# Nanobody replacements at the surface of a bacterial thioredoxin

The nanobody covered a patch of bacterial thioredoxin formed mainly by loops and adjoining helices, where an exposed tryptophan lay among charged and nonpolar side chains. All structures and outcomes described here were computed, and no affinity measurement supports them.

Target sequence: MKVLNQDEIKNVMSSGSGIVYFGAPWCKDCKFAKPILEELEKAYLNINFYDVNVDDSEGVRDEYAIRHIPTIFYLKDGKEIYDRVVEPRSKSSIEEGIKKLM

Starting nanobody: EVQLVESGGGLVQPGGSLTLSCAASGFKIRLYNTAWYRQAPGKKRELVAGIDARGSTKYMDSVKGRFTISRDNAKNSVYLQMNSLRAEDTAVYYCATESSYGKDLGTDEDDYDLWGQGTLVTVSS

Here is the predicted structure of the unmutated complex.
């Protein structure tokens, strides 16, 4: 997945399209979700998959109301077109929103 | 590397005070729940105090009013101020952090993924 810096996060969240994953590398629930997203990226070649590390991006948690990680956004032209998924427990819960981006 | 390092333990007389420090490296401690556990000889580890990512604190009943947990985000550290120490406070004190982000403070030691090596506190006359 493409790792975003702070300027890229602003651009993607305001006008971008795709799936945006907010997580951290040692987070237990992220260790479950991230391999699933990497698998889905290979299956959905025409969907952008973005990676935001909340540990490295100051203030991003508060700016986008991230209360739990992982949190997954589904964007089209900077708008959430599907309800964000928080702490997913299955591949199917992540994949439902991706299908709405197609 | 991701680690926790405790310091500040030692020998102190009953009624005395110590400040324990827990320094984190490789991650931002302010984003996660952190707790102090202690283990006296021949006993199971028990939760002493915890601080969640929002800054809410929890204490075991026997230390309420005597111990204070705090976090310094600039130093990436958590502290345990221990006052009015008693012989029963003698233990190895461990700092532990749970990698589950945004959840209520865990009370089971199995909820904590990262542990320091511990620092010995001895309260003796």
């Amino acid at each position: 997945m493409k790792v975003l810096n702070q300027d890229e996060i602003k651009n993607v969240m305001s006008s971008g399209s795709g799936i945006v994953y907010f997580g951290a590398p040692w987070c237990k629930d992220c260790k479950f979700a991230k391999p699933i997203l990497e698998e889905l990226e290979k299956a959905y070649l025409n969907i952008n998959f973005y990676d935001v590390n909340v540990d490295d991006s100051e203030g991003v948690r508060d700016e986008y109301a991230i209360r739990h990680i992982p949190t997954i956004f589904y964007l089209k032209d900077g708008k959430e077109i599907y309800d964000r998924v928080v702490e997913p427990r299955s591949k199917s819960s992540i994949e439902e929103g991706i299908k709405k981006l197609m | 590397e991701v680690q926790l390092v405790e310091s500040g333990g030692g020998l102190v007389q009953p009624g005395g005070s110590l400040t324990l420090s827990c320094a984190a490296s490789g991650f931002k401690i302010r984003l996660y729940n952190t707790a102090w556990y202690r283990q006296a000889p021949g006993k199971k580890r028990e939760l002493v105090a915890g601080i969640d990512a929002r800054g809410s604190t929890k204490y075991m009943d026997s230390v309420k009013g005597r111990f204070t947990i705090s976090r310094d985000n600039a130093k990436n550290s958590v502290y345990l101020q221990m006052n009015s120490l008693r012989a029963e406070d003698t233990a190895v004190y461990y700092c532990a952090t749970e990698s589950s982000y945004g959840k209520d403070l865990g009370t089971d030691e199995d909820d904590y993924d990262l542990w320091g090596q511990g620092t010995l506190v001895t309260v003796s006359s």

Residues are numbered sequentially along each chain, without an antibody numbering scheme. In the starting model, binder residues V2, F27, Y32, T97, S99 and L114 surrounded target W26. The binder's CDR1 loop also met target D55 and E58, while its CDR3 loop reached target K28, R61 and the stretch from R67 to I69.

## Trial 1: S99A

Binder S99 in CDR3 lay against target W26 and K28 and shared a backbone hydrogen bond with the latter. Replacing it with alanine left the ranking about level, and the starting design was kept. A99 touched target W26, C27 and I69, while binder Y112 and D113 formed hydrogen bonds to target K28, suggesting an even exchange.

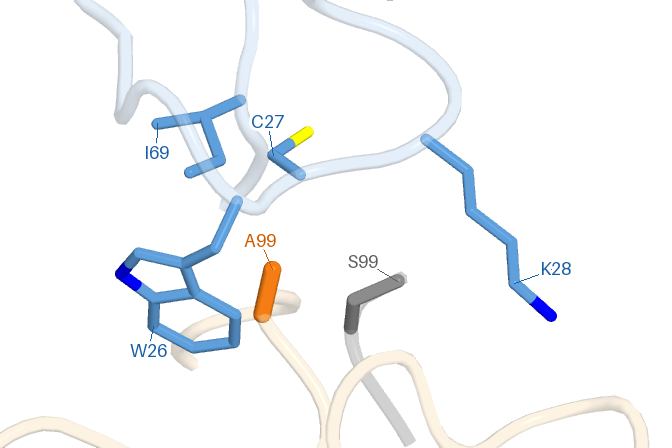
S99A is shown with the old side chain in gray, the new one in orange, and target W26, C27, K28 and I69 in blue. Here and below, any dashes link polar atoms that lie close in one sampled model; the text goes by what most predictions agree on, which may be fewer bonds.

## Trial 2: L31I + S99A

The same alanine was paired with a replacement of CDR1 residue L31, which rested on target D55. The calculation showed no clear preference, and neither change was retained. A99 behaved as before, and the branched I31 additionally reached target R61 without evident benefit.

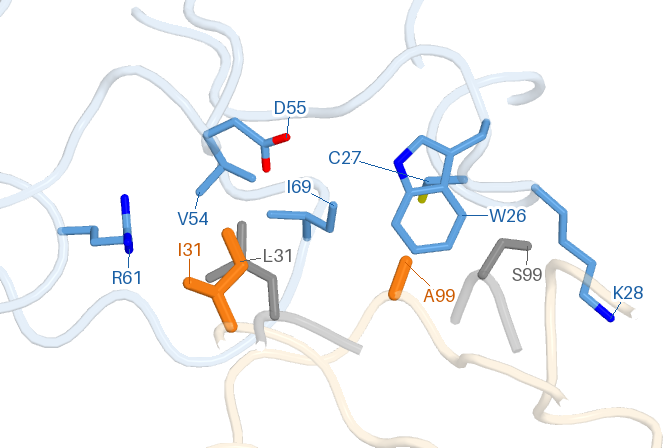
L31I + S99A is shown near target W26, D55, R61 and I69.

## Trial 3: S100G + Y101W

In CDR3, S100 grazed target K28, while Y101 hydrogen-bonded to target R61 and lay along R67, H68 and I69. The pair ranked worse and was dropped. No reliable binding pose emerged. Glycine may have loosened the loop, but its effect was not isolated.

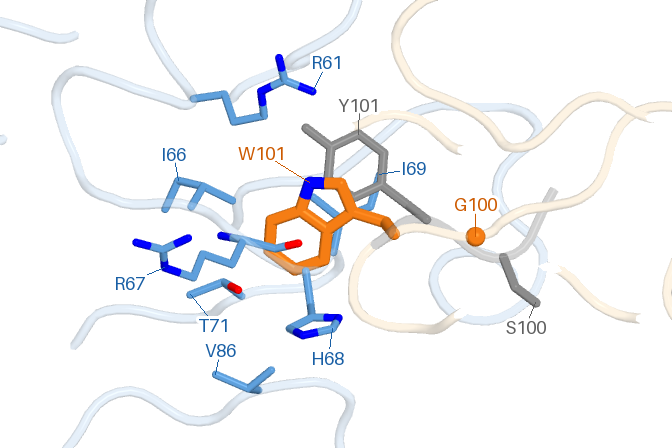
S100G + Y101W is overlaid on the earlier pose beside target R61, R67, H68 and I69.

## Trial 4: R30I + Y32F + S100I + G102L

Binder R30 formed a salt bridge with target E58, and Y32 touched target W26 and hydrogen-bonded to D55. Binder S100 brushed target K28, and the G102 backbone bonded to target H68. The calculation disfavored this set and left its placement uncertain. Removing the arginine charge and tyrosine hydroxyl plausibly cost CDR1 its links to the acidic residues.

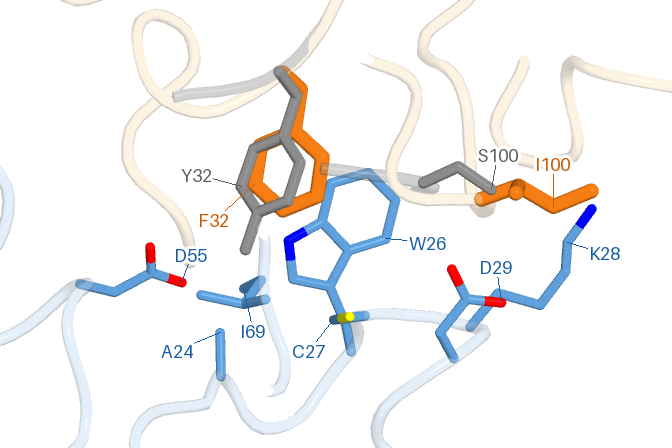
Y32F + S100I is overlaid on the earlier pose near target W26, K28 and D55.

## Trial 5: I29R + S100G + Y101L + K103D

Besides S100 and Y101, this trial altered binder I29, which had no stable target contact, and K103, which formed salt bridges with target D29 and E87. It came out behind in the prediction, with no dependable pose. Placing aspartate near two acidic residues was one possible cause.

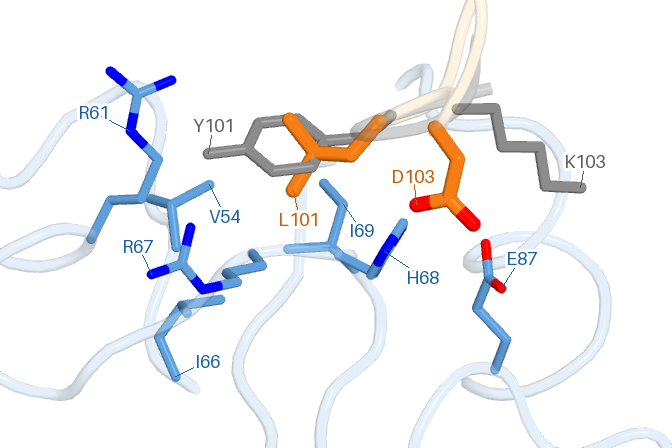
Y101L + K103D is overlaid on the earlier pose near target R61, R67 and E87.

## Trial 6: S99A + Y101W

Binder S99 still contacted target W26 and K28, and Y101 lay against target R61 and R67 to I69. With both replaced, the modelled interface improved, giving a new best design so far.

A99 again touched target W26, C27 and I69. W101 packed against target V54, R61, I66, R67 and I69 and hydrogen-bonded to the backbones of I66 and R67. Because S99A alone was neutral, the gain probably came from the tryptophan's broad ring and new bonds, though it may have needed alanine nearby.

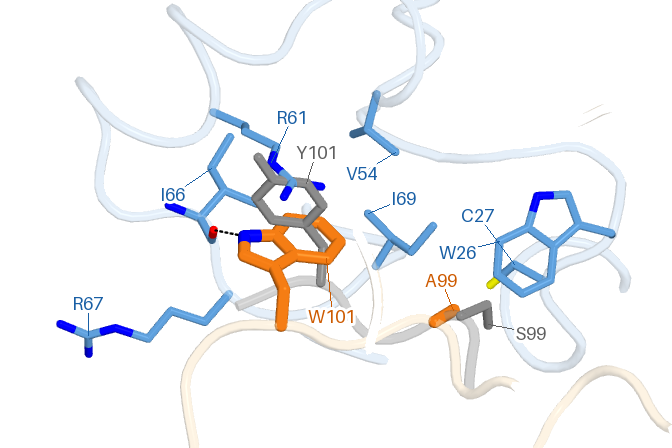
S99A + Y101W is shown near target W26, V54, I66 and R67, with the old binder laid onto the new pose.

## Trial 7: K28N + S100D

The binder's K28, in CDR1, hydrogen-bonded to target D55, and S100 now bonded to target H68 and the R67 backbone. The ranking was essentially unchanged, so the pair was not adopted. N28 bonded to target E58 instead. D100 held target H68 but approached E87, whose like charge may have offset any gain.

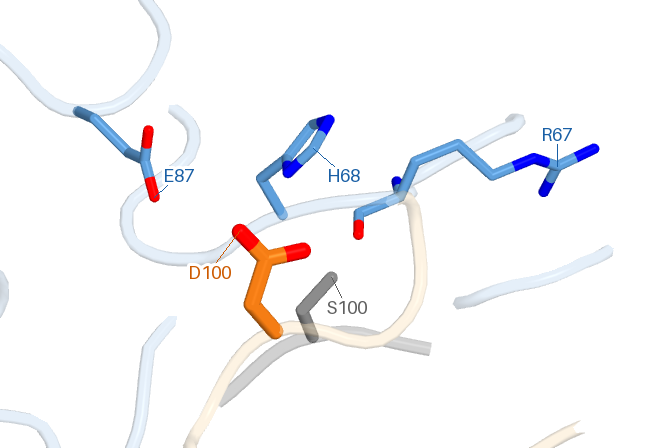
S100D is shown with target R67, H68 and E87.

## Trial 8: F27W + R30S + Y32L + D113Y

Binder F27, Y32 and D113 all bordered target W26, with the latter two hydrogen-bonding to target D55 and K28, respectively. Binder R30 paired with target E58. The variant ranked far worse and could not be placed reliably. Reshaping three neighbors of the tryptophan together may have spoiled its fit.

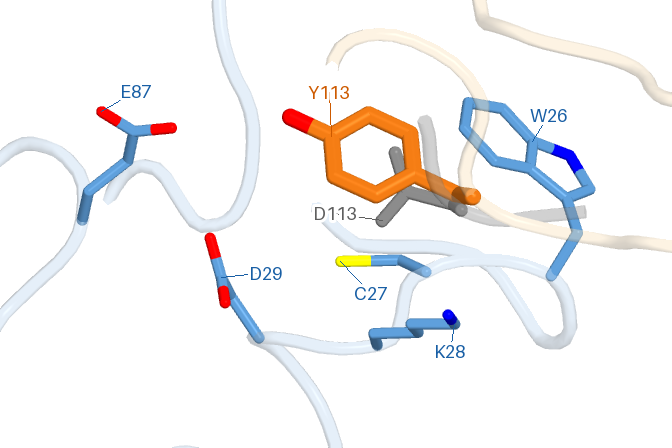
D113Y is shown with target W26, C27, K28, D29 and E87.

## Trial 9: R30Y + L31I + L105I + T107L

Binder R30 formed its salt bridge with target E58, and L31 touched target D55, E58 and R61. CDR3 residues L105 and T107 had no lasting contacts. The calculation favored the set, which became the best design so far.

I31 contacted target D55 and R61, and binder W101 gained target H68, but Y30, I105 and L107 made no steady contacts. The salt bridge thus appeared dispensable, although the contacts did not explain the gain.

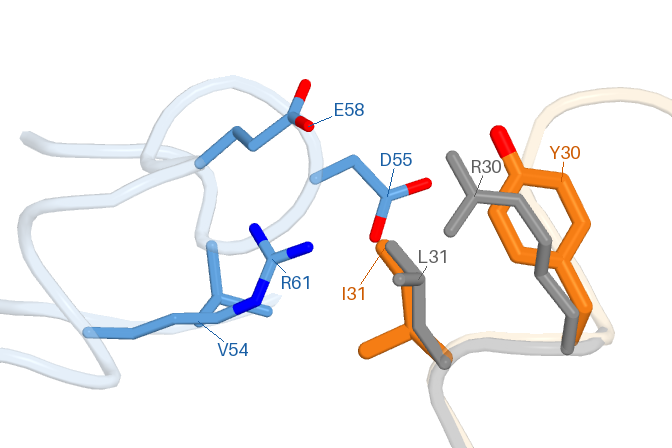
R30Y + L31I is shown with target V54, D55, E58 and R61.

## Trial 10: T97F + A99I

Both CDR3 residues sat against target W26, and A99 also met target C27 and I69. The modelled interface deteriorated sharply, leaving no trustworthy pose. The space beside the tryptophan was probably too tight for one or both larger side chains.

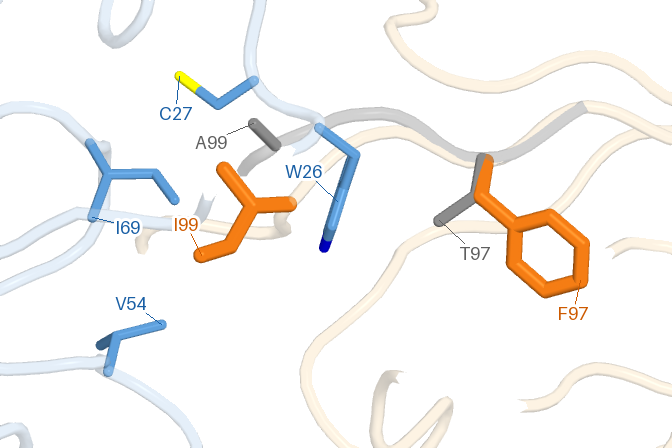
T97F + A99I is overlaid on the earlier pose beside target W26, C27, V54 and I69.

## Trial 11: W101M

Binder W101 spanned target V54, R61 and I66 to I69. Methionine came out ahead in the prediction and was carried forward.

M101 retained only the packing against target V54 and R67 and the backbone bond to R67. Meanwhile, binder I31 gained contact with target V54, and binder Y32 with target D55. The slimmer, flexible side chain may have let CDR1 settle closer while still covering nonpolar surface.

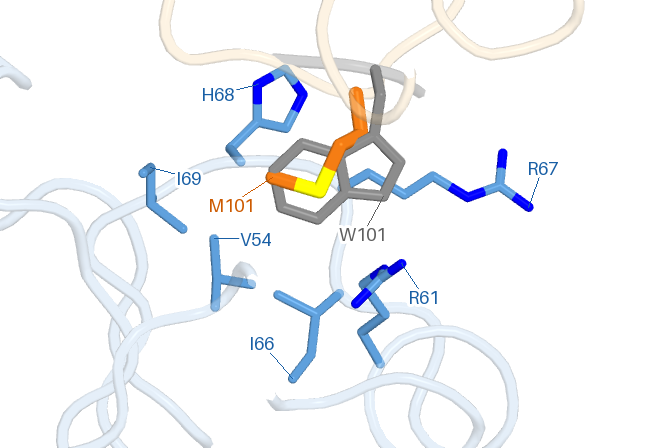
W101M is shown with target V54, R61 and I66 to I69.

## Trial 12: F27E + T97W + S100Q + M101Q

Binder F27 and T97 flanked target W26, S100 bonded to target H68, and M101 rested on target V54 and R67. This combination was strongly disfavored by the calculation, and its pose was unresolved. Polar groups at nonpolar contacts, or crowding at binder position 97, could have been responsible.

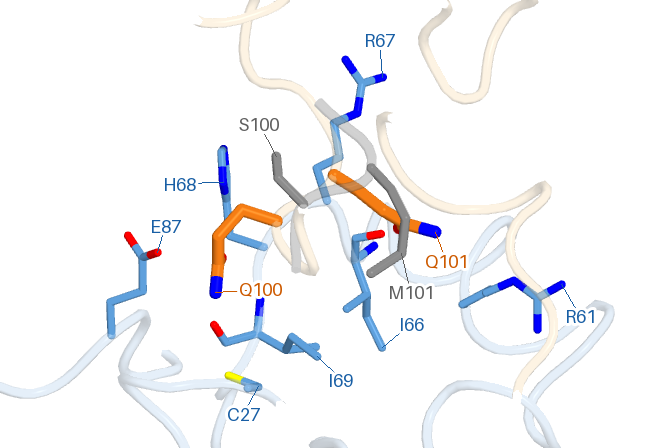
S100Q + M101Q is overlaid on the earlier pose near target R61, R67 and H68.

## Trial 13: A99S + G102K + Y112A + D113P

Binder A99 and D113 touched target W26 and C27. Binder G102 bonded to the target R67 backbone, and Y112 and D113 to target K28. The variant fell far behind in the prediction, without a credible pose. Proline and the loss of glycine both restrict backbone shape and may have distorted CDR3.

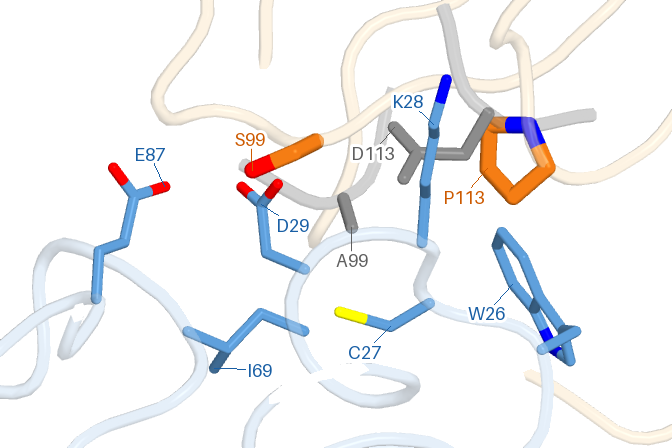
A99S + D113P is shown near target W26, C27, K28 and I69.

## Trial 14: I29R

Binder I29 in CDR1 made no persistent contact with the target. Its replacement alone ranked far worse and gave no reliable placement. Lost contacts at this position could not explain the result. The isoleucine may support CDR1 from within, a role poorly suited to a long, charged side chain.

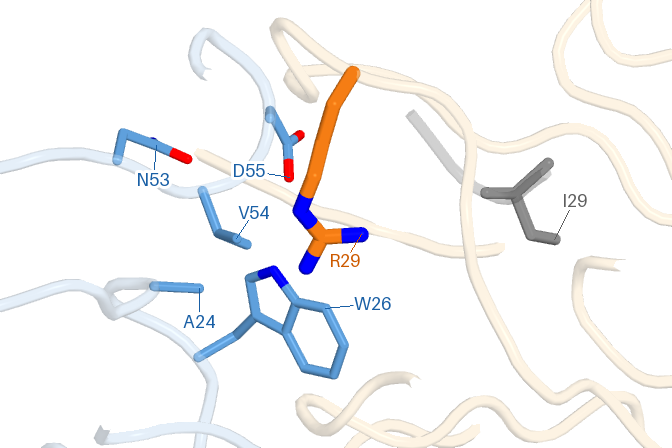
I29R is overlaid on the earlier pose near target W26, N53, V54 and D55.

## Trial 15: I31L + S100G + M101L + G106P

Binder I31 and M101 shared target V54, S100 bonded to target H68, and G106 had no steady partner. The set was expected to hurt binding substantially, and its geometry remained uncertain. Adding glycine at one site and exchanging it for proline at another may have reshaped CDR3, though the leucines could also have contributed.

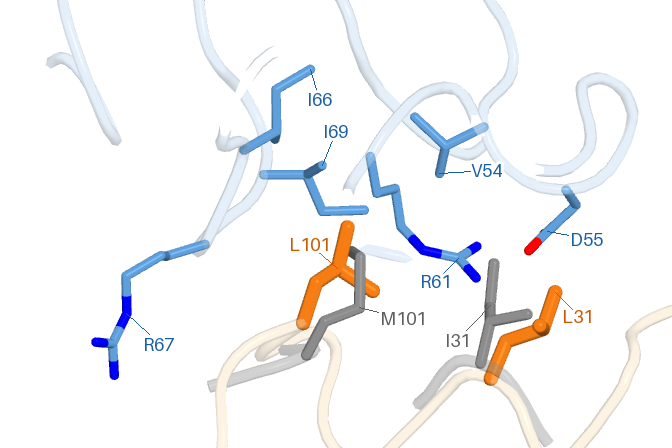
I31L + M101L is shown near target V54, D55, R61 and R67.

## Trial 16: T97N + S100R

Binder T97 leaned on target W26, and S100 hydrogen-bonded to target H68. The pair ranked worse and was discarded. N97 scarcely reached the tryptophan, R100 lay against the histidine without a hydrogen bond, and binder G102 lost its backbone bond to target R67. Together, these losses probably accounted for the decline.

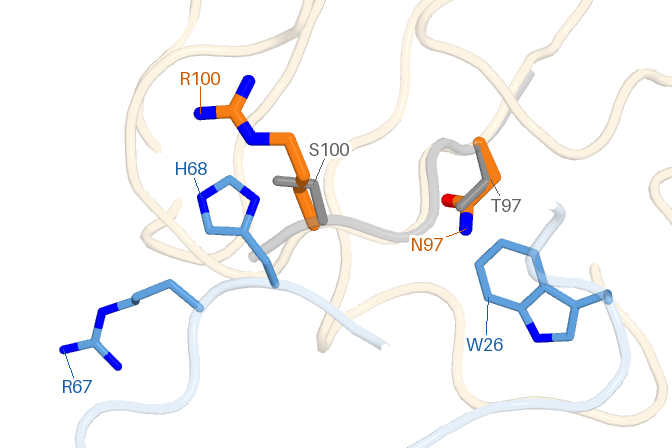
T97N + S100R is shown with target W26, R67 and H68.

## Trial 17: I29R + I31L + M101L + D104E

Binder I31 contacted target V54, D55 and R61, and M101 met target V54 and R67. Binder I29 and D104 had no stable partners. The calculation heavily disfavored the variant and settled on no clear pose. I29R had done comparable damage alone, so little could be inferred about the other replacements.

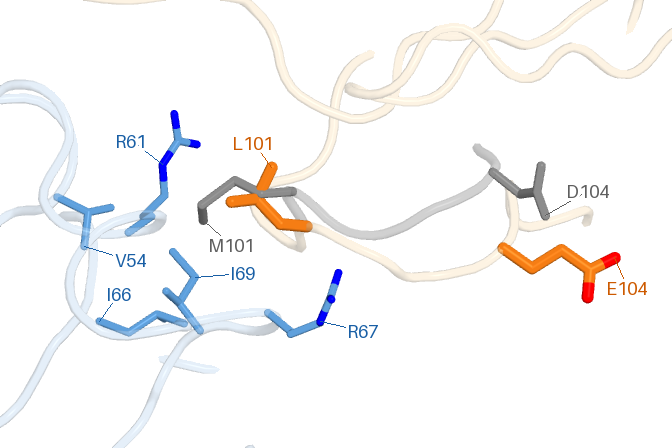
M101L + D104E is shown near target V54, R61, R67 and I69.

## Trial 18: I31T + Y32V + G102K + D113P

Binder I31 and Y32 covered target V54 and D55, while binder G102 and D113 bonded to the backbones of target R67 and K28, respectively. The modelled interface deteriorated severely, and new contacts could not be assigned. Reduced CDR1 packing and an altered CDR3 backbone were both plausible causes.

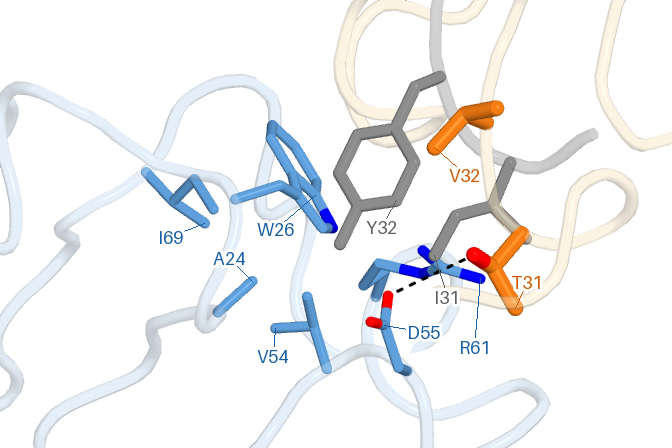
I31T + Y32V is shown near target W26, V54, D55 and R61.

## Final design: R30Y + L31I + S99A + Y101M + L105I + T107L

The best design overall came from trial 11 and incorporated the changes retained from trials 6 and 9. It ranked far better than the starting nanobody, and its interface was predicted with confidence.

Final sequence: EVQLVESGGGLVQPGGSLTLSCAASGFKIYIYNTAWYRQAPGKKRELVAGIDARGSTKYMDSVKGRFTISRDNAKNSVYLQMNSLRAEDTAVYYCATEASMGKDIGLDEDDYDLWGQGTLVTVSS

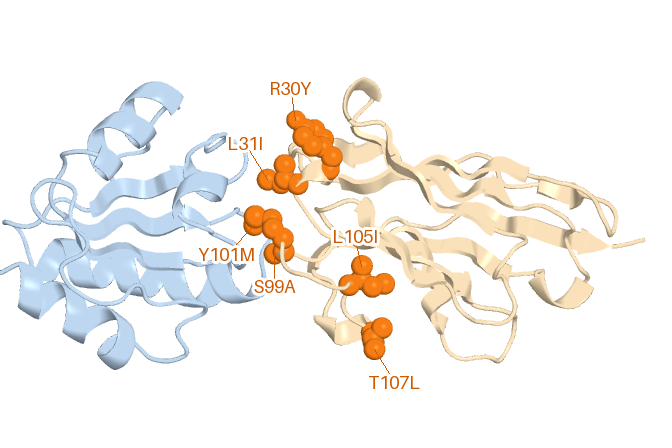
The final complex is shown with the target in pale blue, the binder in pale orange, and side chains that differ from the start as orange spheres.

## What the predictions favored against this target

The predictions favored enclosing target W26 with aromatic binder residues F27 and Y32 and compact ones at 97 and 99, supported by V2 and D113. Target V54 and D55 were covered by the binder's aliphatic I31 and by Y32, which also supplied a hydrogen bond. At binder position 101, flexible, nonpolar methionine was preferred to tryptophan despite touching less of the target. The favored CDR3 also kept a small polar residue at 100 for target H68, glycine at 102 against the target R67 backbone, and hydrogen bonds from D110, Y112 and D113 to target K28.

The clearest single replacement to avoid was arginine at binder position 29. The predictions also disfavored bulk at 97 and 99, glycine at 100, loss of Y32 or G102, and proline at 113, although each of these was tested only alongside other replacements.